Designing a minibinder for a DinB-like protein

The target was a DinB-like domain-containing protein from Sphingobacteriaceae.

Target sequence: MKKSIILIAFLLFVLEAAKATDNAKDSLLAVFKQSETRLFNDVAGLSEQQVNFKADTASWSIGQCLEHITKTEHMLLGMVQDLMKQPANPEKRTALKGTDSDVIGMMQNRTQKFKAPEPLQPDKQSYQLTKVLDDFKKQRAITLDFIKNTPLDDLRNHLTITPAKEYADAYRMLLYIAGHSLRHTEQIEEVKGASTFPKK

Starting binder sequence: DLFDIDLDSVSESELKFILAFLELFQDGDDDDTFSVDSIASVTLDDLKNPDFKKSVEEAVKKLQERFAKFFGKKK

Structure prediction before any mutation:
Amino acid sequence: MKKSIILIAFLLFVLEAAKATDNAKDSLLAVFKQSETRLFNDVAGLSEQQVNFKADTASWSIGQCLEHITKTEHMLLGMVQDLMKQPANPEKRTALKGTDSDVIGMMQNRTQKFKAPEPLQPDKQSYQLTKVLDDFKKQRAITLDFIKNTPLDDLRNHLTITPAKEYADAYRMLLYIAGHSLRHTEQIEEVKGASTFPKK
Amino acid sequence: DLFDIDLDSVSESELKFILAFLELFQDGDDDDTFSVDSIASVTLDDLKNPDFKKSVEEAVKKLQERFAKFFGKKK
């Protein structure tokens, strides 16, 4: 009886720890997978003419959107990793506002534009789909590997104040990366829907 | 009072973080968009350009207003 009670208590503890870890990390990985799958479906089979099409001189091509997604993910993952090098500050969790799902909703809202600081300009105008998509795949694999190998508690207990004067934990910063990818994937869909978009 | 970032006292890494965080909300639809590569090469000397400094301040103010509007309800 005493051996069976100890074994049952140990199994329940392991199951609760596994359940807590799986739910939140599985949700984060699912958001990244959703962003990846939608992007791949949108760009599959596009020609070089389609990838480099611009609806007007002020709009980005699909290739520019893909490069932007990749470079932004690279830069911001580096900043998340730098945040993870700082001491944990879980007492700041009480300053978080809204839910994690609210972050994705806000990132996909394209109704407001911010004027970019001069003189930061795109420098590339011609893309090959296989190259720019391969660059994205390489970066996303690094991001997913970081998420898989970082304990959830570490992602939750490292917080920074953002330029928005709001706190974000590392988990939420990763949600910003995924939401940014989804937002520009919707931009790609708009380019594809332009009346002048090349047939092939 | 929402805008409370003093660009005269930021570090180079803080400036890069500001620009990177602003980039999350750019659409890429007009001439005002910027390159991620340009963010990586930015220095504090760029803030000596008053047009650049004002552009950063205005972008941060708009970001803060958007966040205040969106996250105004309590969890």

All structures and effects on binding described here are predictions, not measurements, and may be mistaken.

Step 1. The binder first received L2E/D29T, both in loops. L2 had hydrogen-bonded through its backbone to target K165, while D29 had formed a salt bridge with target K113 and a hydrogen bond with Q187. Predicted binding was essentially unchanged, so the starting design remained the parent sequence. Neither new residue kept a steady hold on the target, which suggested that these polar contacts had been worth little.

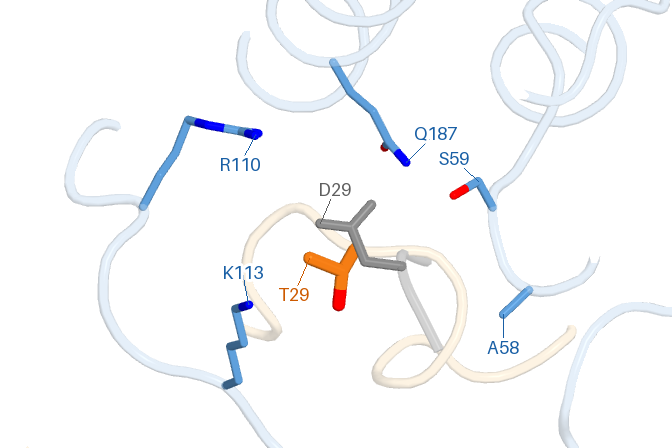
D29T near target K113 and Q187, with the old side chain in gray, the new one in orange and target residues in blue. In every panel, a dashed line is a polar contact in that particular model; the discussion ignores those that don't recur across predictions.

Step 2. L19V/L63F changed a leucine in helix 1 that grazed target L120 and one in helix 4 that rested on target P163 and A164. The result was a poorer predicted binder and was set aside. V19 made no lasting contact, F63 retained only P163, and the binder shifted on the target. The ring may have been too bulky for that spot, although the shorter valine could also have contributed.

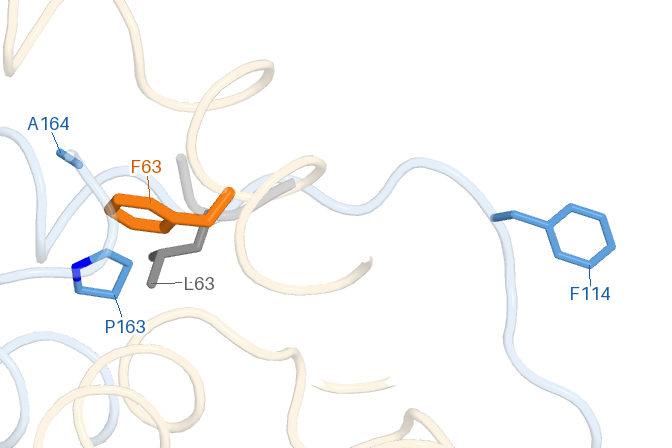
L63F beside target F114, P163 and A164.

Step 3. In E23V/T33Y, the helix 1 glutamate had packed against and hydrogen-bonded to target H68, and the loop threonine had touched target W60. This variant was predicted to bind more tightly and became the parent sequence. V23 settled against target T72, Y33 brushed target L120, Q121 and P122, and binder G28 gained a backbone hydrogen bond with W60. Removing a charge from the helix's binding face may have lowered the cost of shedding water, but the tyrosine's share could not be separated.

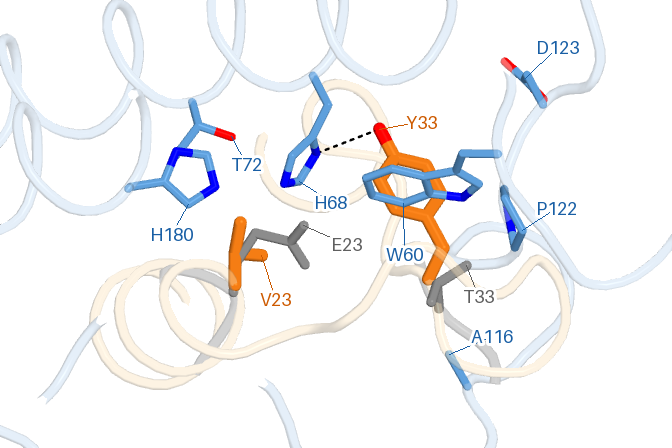
T33Y and E23V among target W60, H68, T72 and P122.

Step 4. Next came D29E/V60D. Binder D29 had been paired with target K113, and binder V60, in helix 4, had lightly touched target P163. The calculation strongly disfavored the pair, and it was dropped. E29 found new partners in target K54, A58, W60 and Q64, but binder I5 and binder Q64 both lost their contacts with P163. Placing an aspartate beside that nonpolar proline plausibly cost more than the new loop contacts returned.

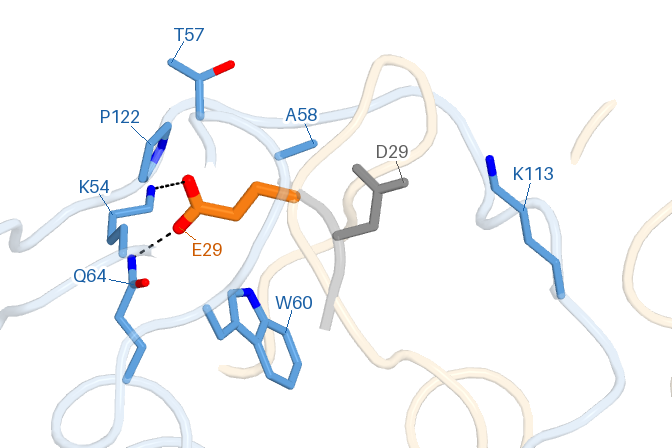
D29E with target K54, A58, W60, Q64 and K113.

Step 5. L24F/Y33R replaced the helix 1 leucine nestled among target L76, M107, Y176 and H180, along with the tyrosine skimming target L120 to P122. This design was predicted to bind much more weakly and was discarded. F24 traded H180 for I177, R33 lay against target W60, and binder F17 and F21 both lost target M173. The pocket may have been sized for leucine, with the larger ring displacing neighboring parts of the helix.

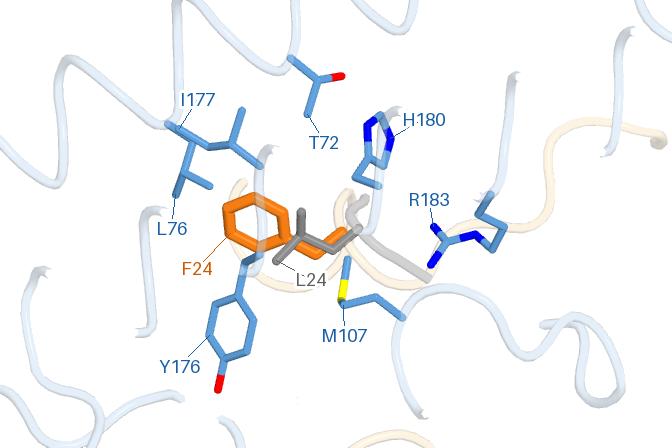
L24F among target L76, M107, Y176, I177 and H180.

Step 6. Before A20S/F70M, the helix 1 alanine sat against target M75 and M79, and the helix 4 phenylalanine covered target D102 and M106. The variant was a poorer predicted binder, and the parent sequence stood. S20 kept both methionines as neighbors, whereas M70 reached only M106. A hydroxyl is an awkward match for such a greasy patch, and methionine offers less flat surface than a ring, so either mutation could have been responsible.

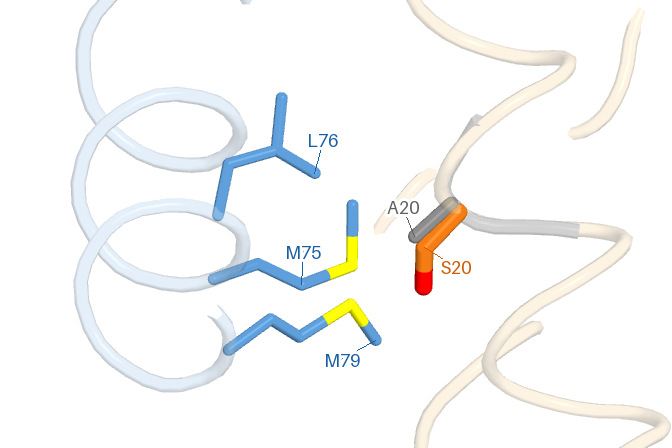
A20S facing target M75, L76 and M79.

Step 7. D29T/D32N removed two negative charges from the loop after helix 1. D29 had held the salt bridge to target K113, and D32 had made only glancing contact with target F114. The calculation favored this design, which took over as the parent sequence. T29 lay loosely by target A58 and W60, while N32 hydrogen-bonded to the backbone of target F114 and A116. An amide can donate hydrogen bonds as well as accept them, unlike a carboxylate. Since D29T had brought no gain in step 1, N32 was the likelier source, though it was never tested alone.

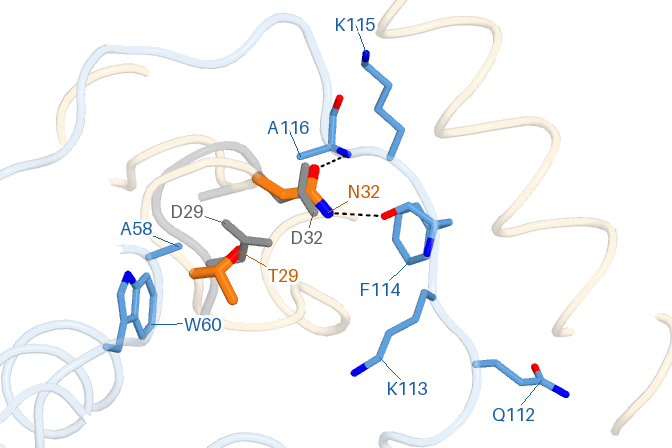
D32N and D29T near target A58, W60, K113, F114 and A116.

Step 8. D51K/R66F altered helix 4, where D51 had just reached target E118 and R66 had leaned on target F114, close to the like-charged R183. The calculation had no real preference, and the parent sequence was retained. K51 packed against E118, and F66 against target M106, Q112 and F114. Both looked like sensible chemistry, but binder V23 lost target T72 and binder Q26 lost its bond to R183, perhaps cancelling any benefit.

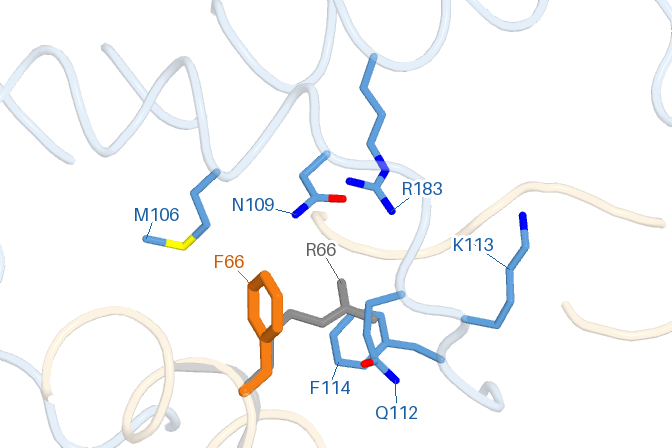
R66F near target M106, Q112, F114 and R183.

Step 9. L24Q/F67K put polar side chains at two hydrophobic positions. L24 had filled the pocket of target L76, M107, Y176 and H180, and F67 had spanned target M106, A164, E166 and Y176. The outcome was a far poorer predicted binder, which was rejected. Both new residues lost Y176, and K67 also lost M106. Burying an amide and a charge on this largely nonpolar surface probably outweighed any attraction between K67 and target E166.

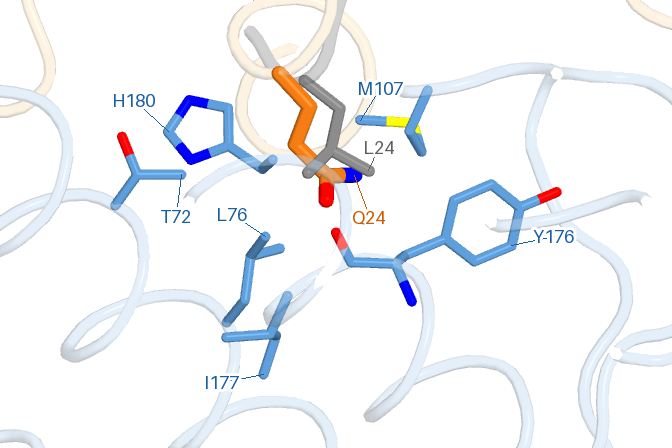
L24Q within reach of target L76, M107, Y176 and H180.

Step 10. With S55W/L63V, one side chain in helix 4 grew and another shrank. S55 had touched target P117 and hydrogen-bonded to the backbone of E118, and L63 had rested on target P163 and A164. Binding was predicted to be weaker, so neither mutation was kept. W55 spread over target K115 to P117 and bonded to the K115 backbone, while V63 scarcely reached A164. Valine may have left a gap, and tryptophan may have crowded binder N32, which lost its bond to A116.

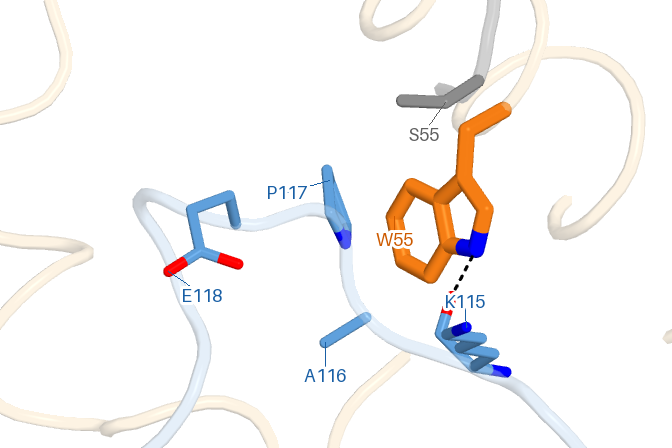
S55W alongside target K115, A116, P117 and E118.

Step 11. In the parent sequence, Y33 lay against target W60 and P122, and V36 of helix 2 against target K71, T72 and M75. The mutations Y33V/V36E were disfavored by the calculation and left behind. V33 kept both partners and added target H68, while E36 exchanged T72 for H74 and formed no salt bridge with K71. Binder D30 also lost its links to target K54 and the A58 backbone. An unpaired charge beside M75 or a loosened loop could explain the result.

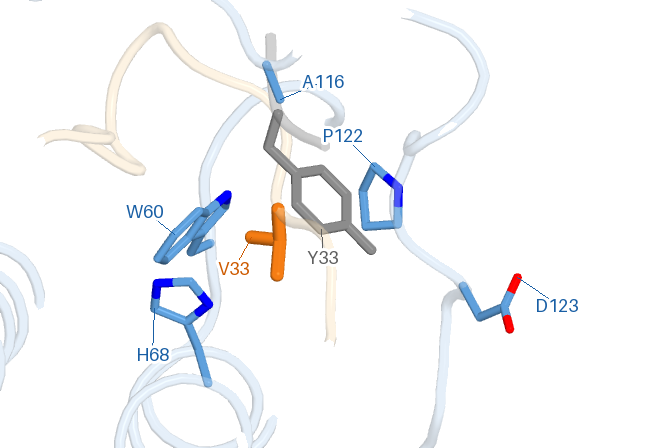
Y33V near target W60, H68 and P122.

Step 12. Y33W/V36Y enlarged the same two residues, the tyrosine on target W60 and P122 and the valine on target K71, T72 and M75. Predicted binding was much weaker, and the parent sequence stayed. W33 moved over to target K115, A116 and P117. Y36 hydrogen-bonded to target H74 but, like the glutamate before it, gave up T72. Compact valine seemed to fit there better than longer side chains, although position 33 had changed both times.

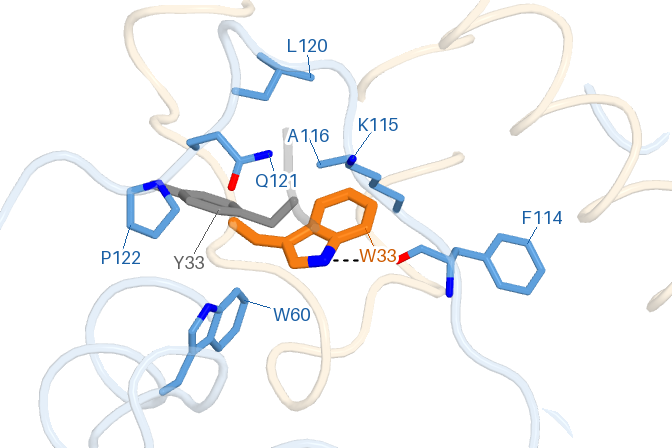
W33, introduced by Y33W, with target W60, K115, A116 and P122.

Step 13. K16E/Q64M reversed a helix 1 charge at the edge of target M79 and replaced binder Q64, which had hydrogen-bonded to the backbone of target P163 and packed against A164 and K165. The pair was heavily disfavored by the calculation and was not carried forward. E16 pressed against M79, and M64 preserved the packing without the hydrogen bond. That bond may have helped position the binder, though moving a carboxylate onto methionine could also have hurt.

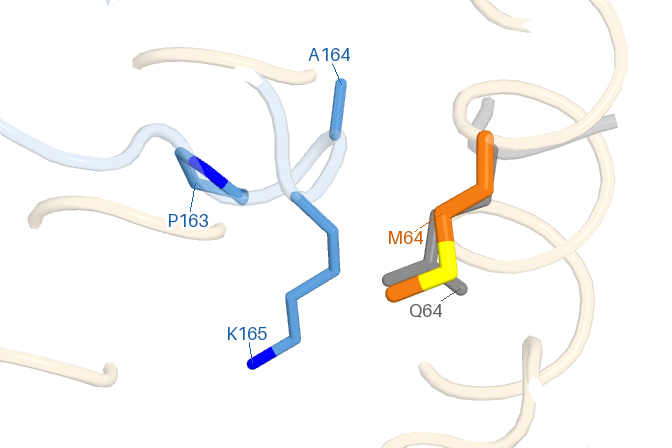
Binder Q64M beside target P163, A164 and K165.

Step 14. I5M/A59P involved a loop isoleucine lying on target P163 and a helix 4 alanine lying on target P117. This was a poorer predicted binder than the parent sequence, which was kept. M5 had no stable contact, and P59 touched target F114 instead of P117. Proline lacks the backbone NH that a helix needs, so local distortion may have added to the loss of the isoleucine's packing.

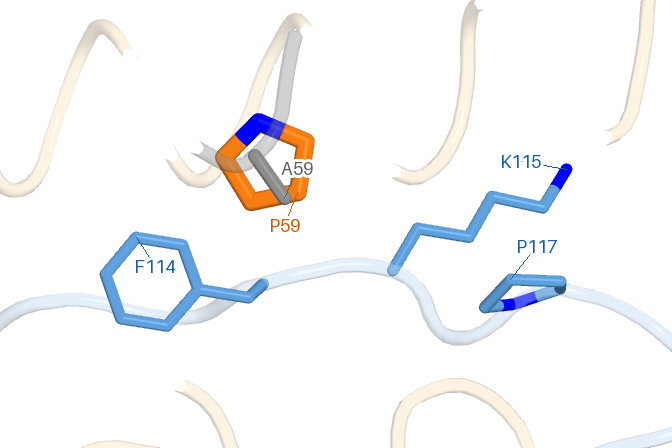
A59P near target F114, K115 and P117.

Step 15. F34L/F70Y made conservative changes to binder F34, which packed against target P117, and F70, which covered target D102 and M106. The variant was predicted to bind about as tightly as the parent sequence and did not replace it. L34 still met P117, and Y70 kept M106 while trading D102 for a hydrogen bond to target N109. Apparently leucine sufficed at 34, and either aromatic ring served at 70.

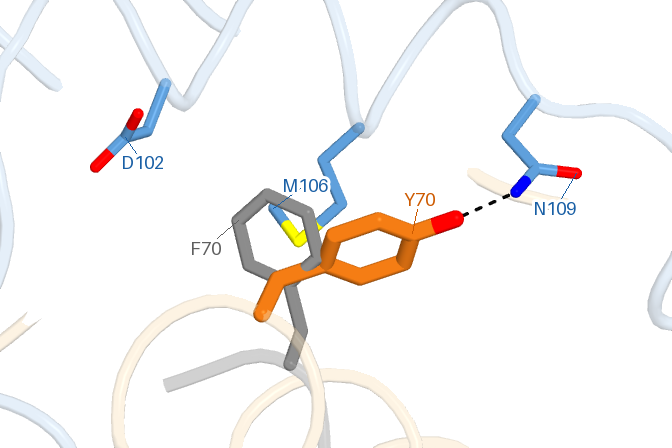
F70Y with target D102, M106 and N109.

Step 16. I18G/V23A trimmed two residues of helix 1 that had packed against target P163 and T72, respectively. The calculation disfavored this by a wide margin, and both mutations were abandoned. G18 hardly touched P163, and A23 left T72, making a backbone hydrogen bond to target H68. Binder F25 and Q26 also lost their backbone bonds to target R183. Reduced nonpolar packing was a likely cause, perhaps compounded by glycine's tendency to destabilize helices.

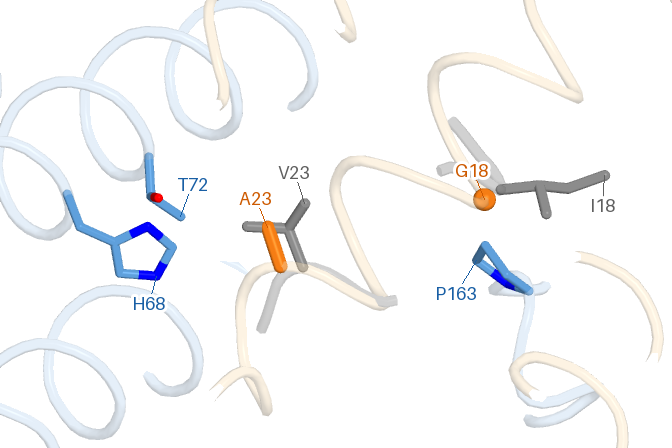
V23A and I18G near target H68, T72 and P163.

Step 17. D51S/L63H returned to the aspartate on the fringe of target E118 and the leucine on target P163 and A164. The design was predicted to bind far more weakly and was set aside. S51 had no steady partner, H63 turned to target F114, and the binder shifted. Position 51 had tolerated lysine in step 8, whereas every variant replacing L63 had fared worse, so losing the leucine's shape and hydrophobicity was the more probable cause.

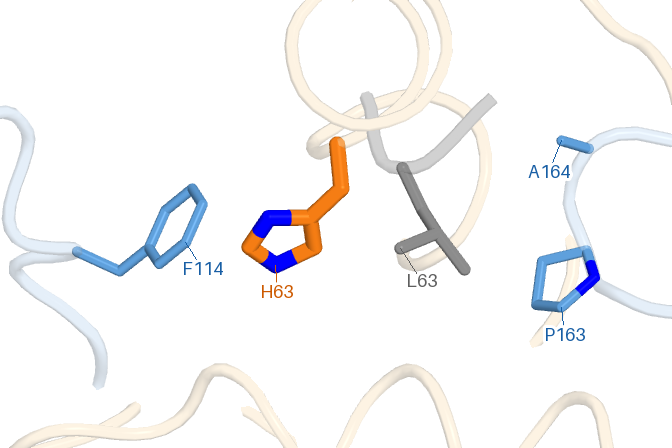
L63H near target F114, P163 and A164.

Step 18. D30T/K74V removed two charged loop residues. D30 had formed a salt bridge with target K54, hydrogen bonds with target W60 and Q64, and a backbone bond with A58, while K74 had paired with target D102. The result was a poorer predicted binder, leaving the parent sequence in place. T30 held on to A58 alone, and V74 had no steady contact. Threonine evidently could not reproduce the carboxylate's network, though the lost lysine pairing may also have mattered.

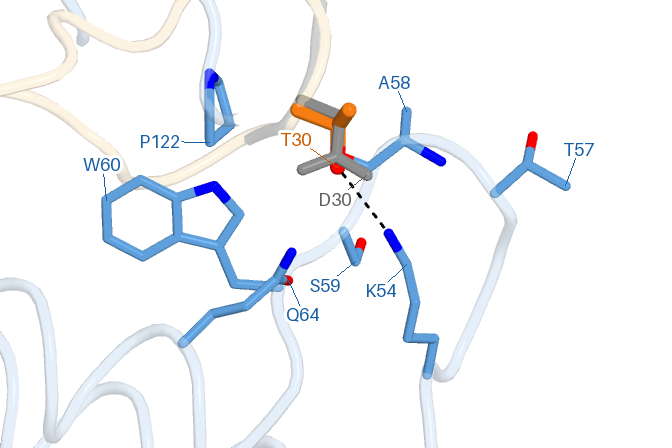
D30T among target K54, A58, W60 and Q64.

The best design was the parent sequence from step 7. It carried E23V/D29T/D32N/T33Y and was a far better predicted binder than the starting design, with a confidently modelled interface.

Final binder sequence: DLFDIDLDSVSESELKFILAFLVLFQDGTDDNYFSVDSIASVTLDDLKNPDFKKSVEEAVKKLQERFAKFFGKKK

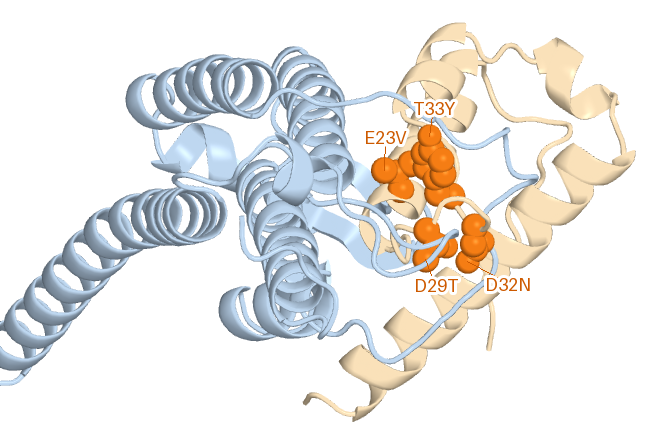
The final complex, with the target in pale blue, the binder in pale orange and the side chains that differ from the start as orange spheres.

Because mutations came in pairs, the lessons for single positions remained inferences. The predictions favored a hydrophobic face on helix 1, with binder F17, I18 and F21 around target P163, a small nonpolar A20 against target M75 and M79, V23 on target T72, and leucine at 24 in the pocket by target L76, M107 and Y176. Compact V36 suited target T72 and M75. In helix 4, they favored L63 on target P163 and A164, a glutamine at binder position 64 bonding to the target backbone, and aromatic rings at 67 and 70 over target M106.

In the loop after helix 1, the calculations preferred specific polar contacts to sheer charge: D30 reaching target K54 and W60, a neutral N32 bonding to the target backbone, and tyrosine at 33, with no need for aspartate at 29. They disfavored variants that put charges or polar groups on the nonpolar patches, resized the leucines at 24 and 63, introduced glycine or proline into the helices, or removed the hydrogen-bonding side chains at binder positions 30 and 64.